# Designing a nanobody against ribosomal protein bS16

Our target is small ribosomal subunit protein bS16: MLKIRLARGGAKKRPFYSIVVTDSRNPRDGRFLEKLGTYNPMLARDHADRITLNDERATHWLKFGAQPTDRVARFLADRGLRAPVVHKETPKQSAPKAKAQERAKAAADAA

Our starting nanobody, numbered sequentially along the chain, is: QVQLVESGGGSVQAGGSLRLSCAASGRTSSLNAMAWFRQAPGKERENVAVIWFIGDITYYAESVKGRFTISRDNAKNTVYLQMNSLKPEDTAVYYCAARTSGDYPSDYPGAYDYWGQGTQVTVSS

Nothing here has been tested in an assay, and every structure and effect on binding is a model's prediction.

## 1. Ile54Leu, Asp56Gln and Ser106Arg

The binder with Ile54Leu, Asp56Gln and Ser106Arg is predicted to fall far short of the starting design, our template. It has no reliable placement, so we reason from the old contacts. In CDR2, Ile54 rests against the target's Arg31, Phe32 and Leu33, while Asp56 grazes its Arg25. In CDR3, Ser106 brushes the target's Glu34 and Arg57. We have reshaped a hydrophobic contact, removed a negative charge and added a positive one, and any of these could be responsible.

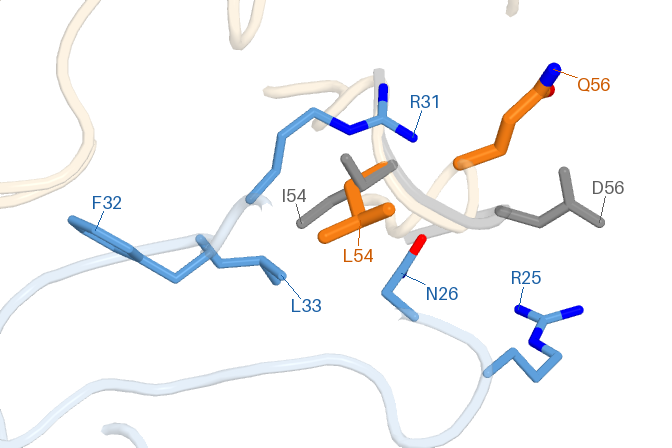
Ile54Leu and Asp56Gln are laid onto the earlier pose near target Arg25, Arg31, Phe32 and Leu33, with old side chains gray, new ones orange and target residues blue. Only one of the repeated predictions is pictured each time, with dashes for its possible hydrogen bonds; only those that persist from model to model count as bonds in the text.

## 2. Tyr104Arg and Asp107Ser

Next come Tyr104Arg and Asp107Ser in CDR3, and the computed verdict is strongly unfavorable. In the template, Tyr104 only skims the target's Glu34, but Asp107 forms a salt bridge with its Arg57. Serine cannot supply that charge. Still, the variant has no dependable pose, and we cannot separate the two effects.

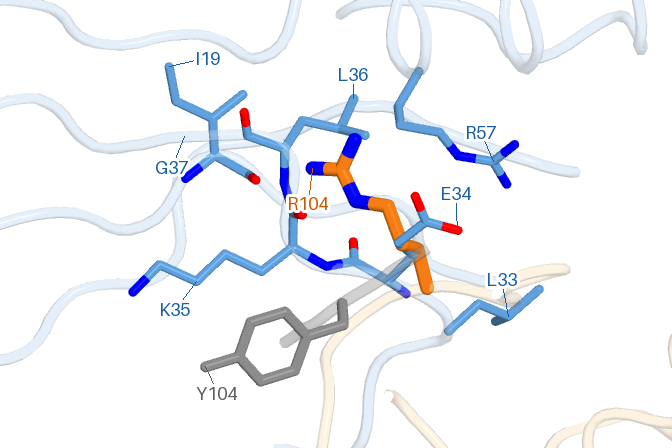
Tyr104Arg is overlaid on the earlier pose near target Glu34, Lys35 and Arg57.

## 3. Tyr59Pro and Tyr104Arg

Adding Tyr59Pro and Tyr104Arg should make binding much weaker. The model cannot settle on a complex. Tyr59, in CDR2, normally lies against His60 and Phe64 on a target helix. Proline removes that aromatic surface and a backbone NH, which could disturb the binder's own strand. The accompanying arginine again replaces only a slight contact with target Glu34.

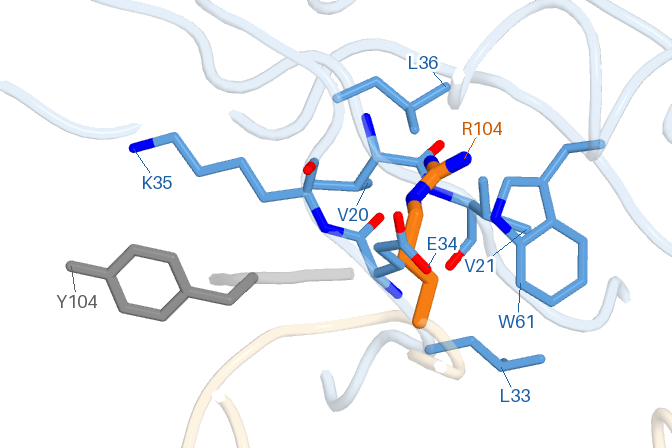
Tyr104Arg is placed on the earlier pose, with target Leu33, Glu34, Lys35 and Trp61.

## 4. Asn32Trp and Ile57Phe

The variant with Asn32Trp and Ile57Phe, modelled with the target, looks like a stronger binder, and it becomes our template. In CDR1, Asn32 gives up a hydrogen bond to the backbone of target Phe32, and tryptophan instead lies against that residue and Arg31. In CDR2, Phe57 keeps isoleucine's contacts with target Leu2 and Leu33 and also reaches Asp23.

Elsewhere, the binder's Leu31 backbone gains a hydrogen bond to target Arg31, while its Arg99 loses one to the backbone of target Leu33. The larger rings plausibly bury enough surface to repay the lost bonds, though we cannot credit either alone.

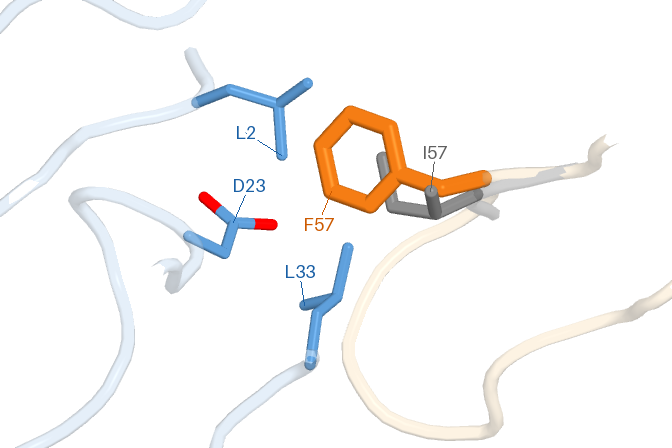
Ile57Phe is shown with target Leu2, Asp23 and Leu33.

## 5. Ser29Val, Phe57Lys and Tyr104Arg

With Ser29Val, Phe57Lys and Tyr104Arg, the binder is expected to underperform the template badly. No credible pose emerges. Ser29 and Tyr104 have only glancing contacts, with target Arg31 and Glu34 respectively, so Phe57Lys is the natural suspect. Lysine might like the target's Asp23, but its charge would also sit beside two target leucines.

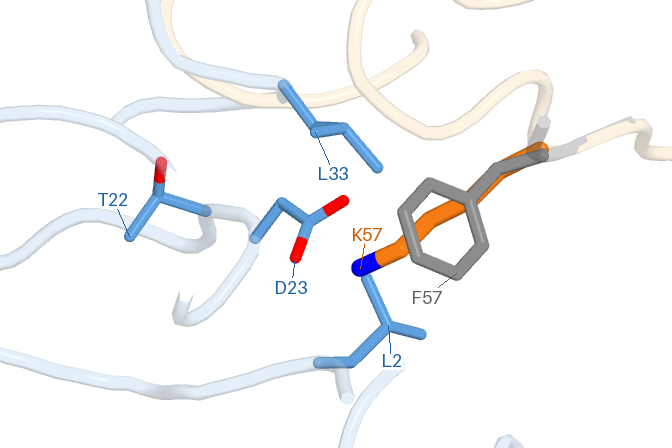
Phe57Lys is superimposed on the earlier pose beside target Leu2, Asp23 and Leu33.

## 6. Phe57Leu and Gly102Pro

When we evaluate Phe57Leu with Gly102Pro, the prediction is strongly unfavorable, and the binder's position becomes uncertain. Leucine is smaller than Phe57 but still hydrophobic, a reasonable match for the target's leucines. Now consider Gly102 in CDR3, which makes a backbone-to-backbone hydrogen bond with Lys35 on a target strand. Proline restricts the backbone and has no NH to donate, so it may well spoil that pairing.

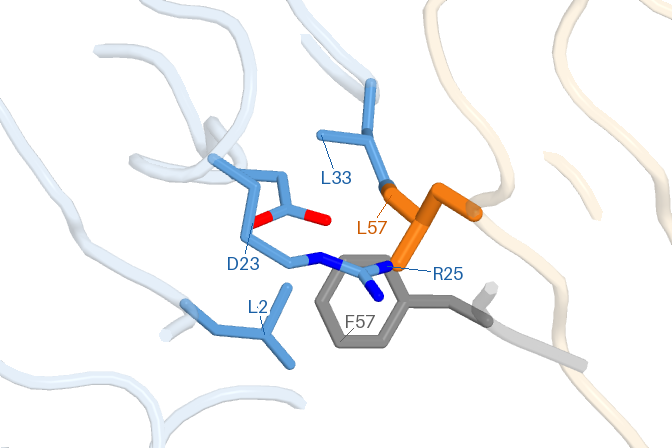
Phe57Leu appears with target Leu2, Asp23, Arg25 and Leu33.

## 7. Phe57Ile and Asp107Ser

Introducing Phe57Ile and Asp107Ser should leave binding about the same, and we keep the template. Isoleucine retains target Leu2 and Leu33 but loses Asp23, while the binder's Ile54 picks up target Asn26. Asp107 only grazes target Arg57 in this template, and serine makes no lasting contact at all. So, barring compensation between the substitutions, neither the ring at 57 nor the charge at 107 seems essential here.

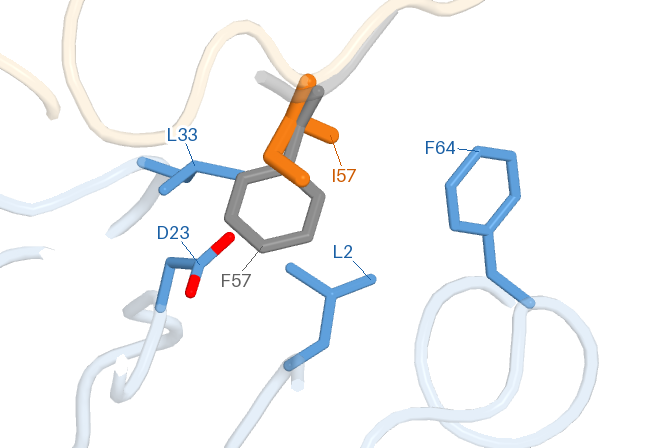
Phe57Ile is shown with the old binder laid onto the new pose, near target Leu2, Asp23, Leu33 and Phe64.

## 8. Ser29Gly and Leu31Tyr

In the modelled complex, the variant with Ser29Gly and Leu31Tyr appears to be a weaker binder. Both sit in CDR1. Position 29 still brushes target Arg31, and the backbone at position 31 still hydrogen-bonds to it. The contacts do not explain the loss, and we keep the template.

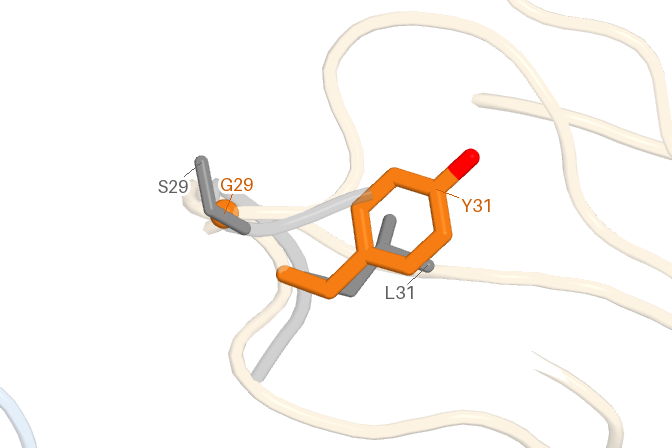
Leu31Tyr and Ser29Gly are shown with no target residue close enough to draw.

## 9. Ile54Trp, Gly102His and Pro105Gln

The binder carrying Ile54Trp, Gly102His and Pro105Gln is predicted to do far worse than the template. It finds no convincing pose, and all three substitutions replace interface residues. Tryptophan may crowd the space Ile54 fills against target Arg31, Phe32 and Leu33. Histidine adds bulk where Gly102 pairs with target Lys35. Glutamine removes a proline that leans on target Arg57 and probably stiffens CDR3.

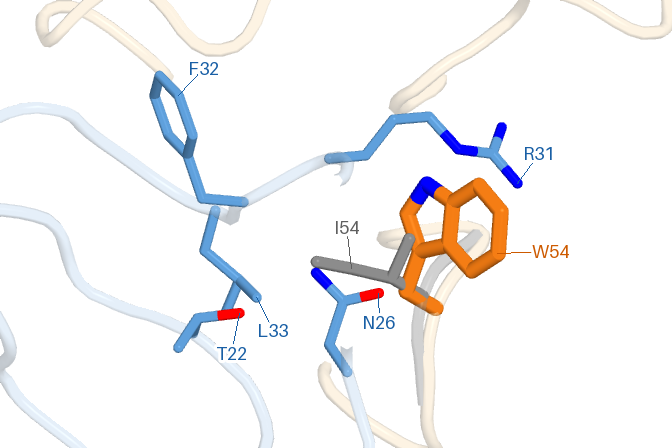
Ile54Trp is overlaid on the earlier pose among target Asn26, Arg31, Phe32 and Leu33.

## 10. Trp32His and Tyr104Ser

For Trp32His with Tyr104Ser, the computed call is heavily unfavorable, with no trustworthy placement. Histidine offers target Arg31 and Phe32 a smaller, more polar ring than Trp32 does. Serine replaces a tyrosine that hardly meets target Glu34, but which might support the binder's own loop. Either loss of bulk could matter.

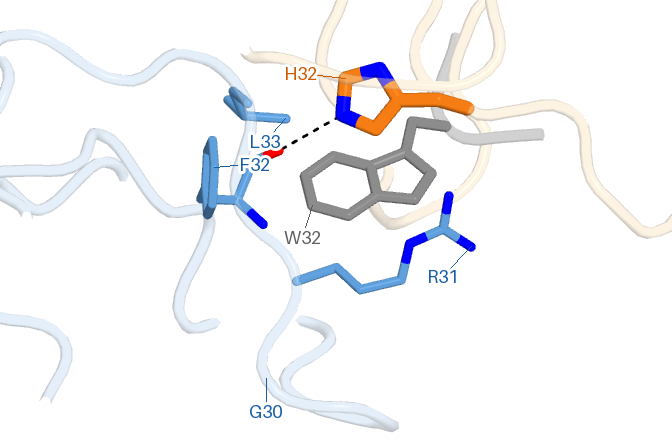
Trp32His is drawn with target Gly30, Arg31, Phe32 and Leu33.

## 11. Gly102Pro and Ser106Phe

Putting in Gly102Pro and Ser106Phe should weaken binding greatly. The model cannot dock this variant with any certainty. Ser106 has only faint contacts with target Glu34 and Arg57, whereas Gly102 holds the backbone bond to target Lys35. Notice that every variant replacing this glycine so far has lost its pose. That suggests the close approach needs a tiny, flexible residue, although the substitution never comes alone.

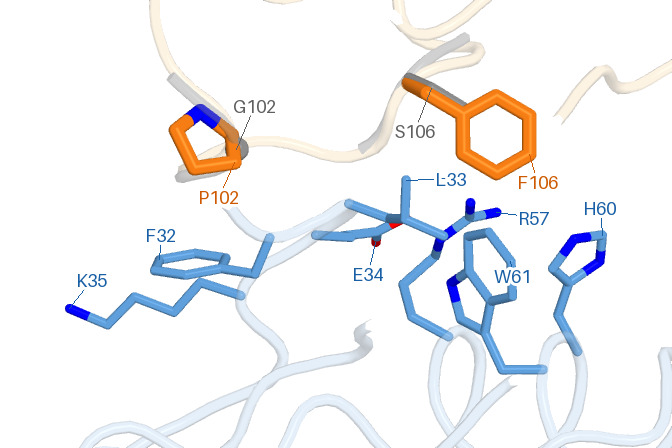
Gly102Pro and Ser106Phe are shown near target Glu34, Lys35, Arg57, His60 and Trp61.

## 12. Ile54Ala, Thr58Leu and Tyr104Gly

Modelled against the target, the variant with Ile54Ala, Thr58Leu and Tyr104Gly seems a far weaker binder. Its pose is unresolved. Thr58 and Tyr104 only skim target Phe64 and Glu34 respectively, though glycine could loosen CDR3. Alanine would leave much of Ile54's space against target Arg31, Phe32 and Leu33 empty. Leucine, tryptophan and alanine have now all appeared at 54 in much poorer variants, so isoleucine's particular shape may matter.

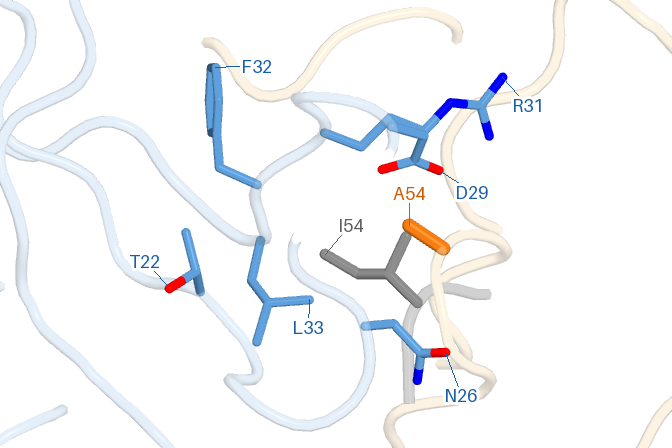
Ile54Ala is laid onto the earlier pose beside target Arg31, Phe32 and Leu33.

## 13. Ser30Asn, Phe53Asp and Ser106Phe

The binder with Ser30Asn, Phe53Asp and Ser106Phe is predicted to outbind the template, and we carry all three forward. Where Phe53 in CDR2 merely grazes target Arg31, aspartate forms a salt bridge. Phe106 goes beyond serine's faint contacts, settling against target His60 and Trp61 while its backbone hydrogen-bonds to target Glu34. Asn30, in CDR1, just reaches target Arg31, where serine had no lasting contact.

The neighbors adjust too. The binder's Ser29 backbone bonds to target Arg31, and its Asp56 gains a backbone hydrogen bond to target Asp23 and a salt bridge with Arg25. Meanwhile, its Phe57 no longer rests on target Asp23, nor its Tyr59 on His60. Matching acid to arginine and ring to rings plausibly explains the gain. It also points toward Gly102Pro as the trouble in variant 11.

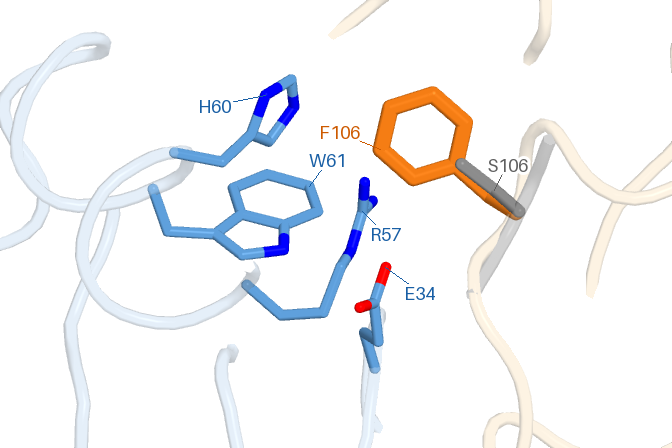
Ser106Phe is shown with target Glu34, Arg57, His60 and Trp61.

## 14. Asp56Glu and Tyr104Arg

We now evaluate Asp56Glu with Tyr104Arg, and the prediction is favorable, making this the new template. Glutamate keeps the backbone bond to target Asp23 and the salt bridge with Arg25. One carbon longer, it also lies along that arginine and hydrogen-bonds to target Asn26. The binder's Gly55 gains a backbone-to-backbone bond with target Arg25, while its Phe57 loses target Leu33.

Arg104, like tyrosine, only brushes target Glu34, so the contacts suggest glutamate as the likelier contributor. And although Tyr104Arg appeared in three much poorer variants, it is evidently tolerated in this setting.

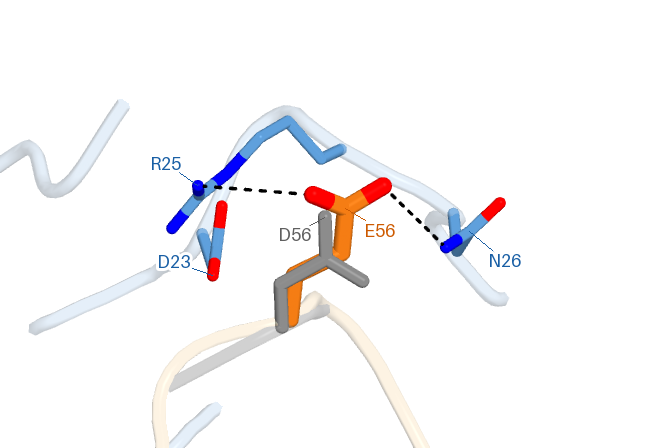
Asp56Glu is drawn with target Asp23, Arg25 and Asn26.

## 15. Leu31Tyr and Glu56Phe

Adding Leu31Tyr and Glu56Phe should make binding far weaker. We get no reliable complex. Phenylalanine can reproduce neither Glu56's salt bridge with target Arg25 nor its side-chain hydrogen bond to target Asn26, which fits a preference for an acid here. But Leu31Tyr, at a position whose backbone bonds to target Arg31, was also in the weaker variant 8 and may share the blame.

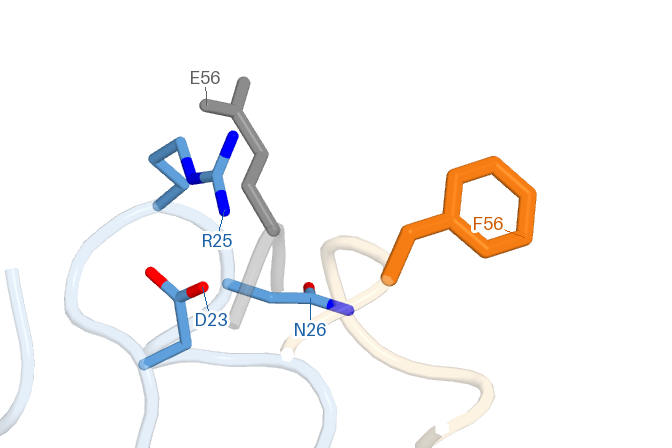
Glu56Phe appears beside target Asp23, Arg25 and Asn26.

## 16. Pro105Glu and Phe106Leu

The variant with Pro105Glu and Phe106Leu, as modelled, looks like a much weaker binder. Its placement is uncertain. Glutamate could in principle pair with target Arg57, but it costs the proline that rests there and likely shapes CDR3. Leucine lacks the flat face that Phe106 presents to target His60 and Trp61. Either change could also displace the backbone bond from position 106 to target Glu34.

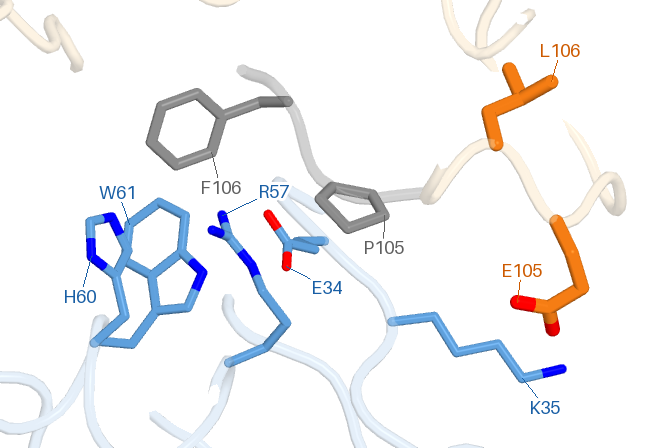
Phe106Leu and Pro105Glu are overlaid on the earlier pose near target Glu34, Arg57, His60 and Trp61.

## What this target wants

Our best design is variant 14, which carries Ser30Asn, Asn32Trp, Phe53Asp, Asp56Glu, Ile57Phe, Tyr104Arg and Ser106Phe. It has a confidently modelled interface and is predicted to bind far better than the start.

Here is its sequence: QVQLVESGGGSVQAGGSLRLSCAASGRTSNLWAMAWFRQAPGKERENVAVIWDIGEFTYYAESVKGRFTISRDNAKNTVYLQMNSLKPEDTAVYYCAARTSGDRPFDYPGAYDYWGQGTQVTVSS

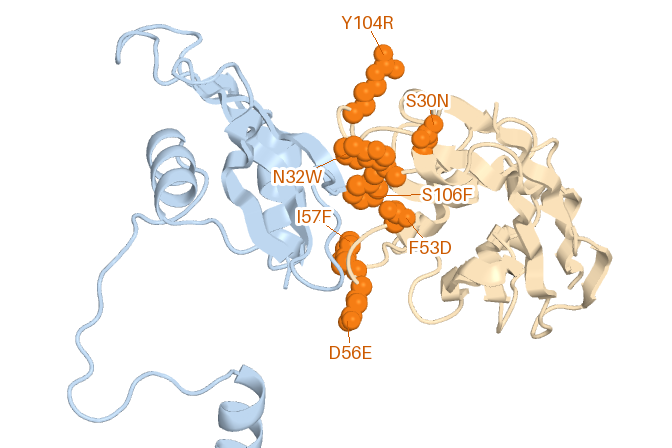
The final complex shows the target in pale blue and the binder in pale orange, with side chains that differ from the start as orange spheres.

So what do the predictions favor? First, acids facing the target's arginines. In the final model, the binder's Asp53 pairs with Arg28 and Arg31, and its Glu56 with Arg25. Its Asp107 pairs with Arg57, though that charge seemed dispensable in an earlier template.

Second, they favor well-fitted hydrophobic side chains. The binder's Trp32 and Ile54 cover target Arg31 and Phe32, and its Trp52 meets target Leu33 and Trp61. Position 57 takes phenylalanine or isoleucine against target Leu2. The binder's Tyr59, Pro105 and Phe106 cover the target helix from Arg57 to Phe64.

Third, they favor preserving backbone hydrogen bonds, from binder positions 29 and 31 to target Arg31, from Gly55 and Glu56 to target Asp23, Arg25 and Asn26, and from Gly102 and Phe106 to target Lys35 and Glu34.

Because substitutions always came in groups, the warnings are inferences. The predictions argue against replacing the binder's Ile54, Gly102 or Pro105, removing the acid at 56, or shrinking the rings at 32 and 106. They also discourage tyrosine at 31, lysine at 57 and proline at 59.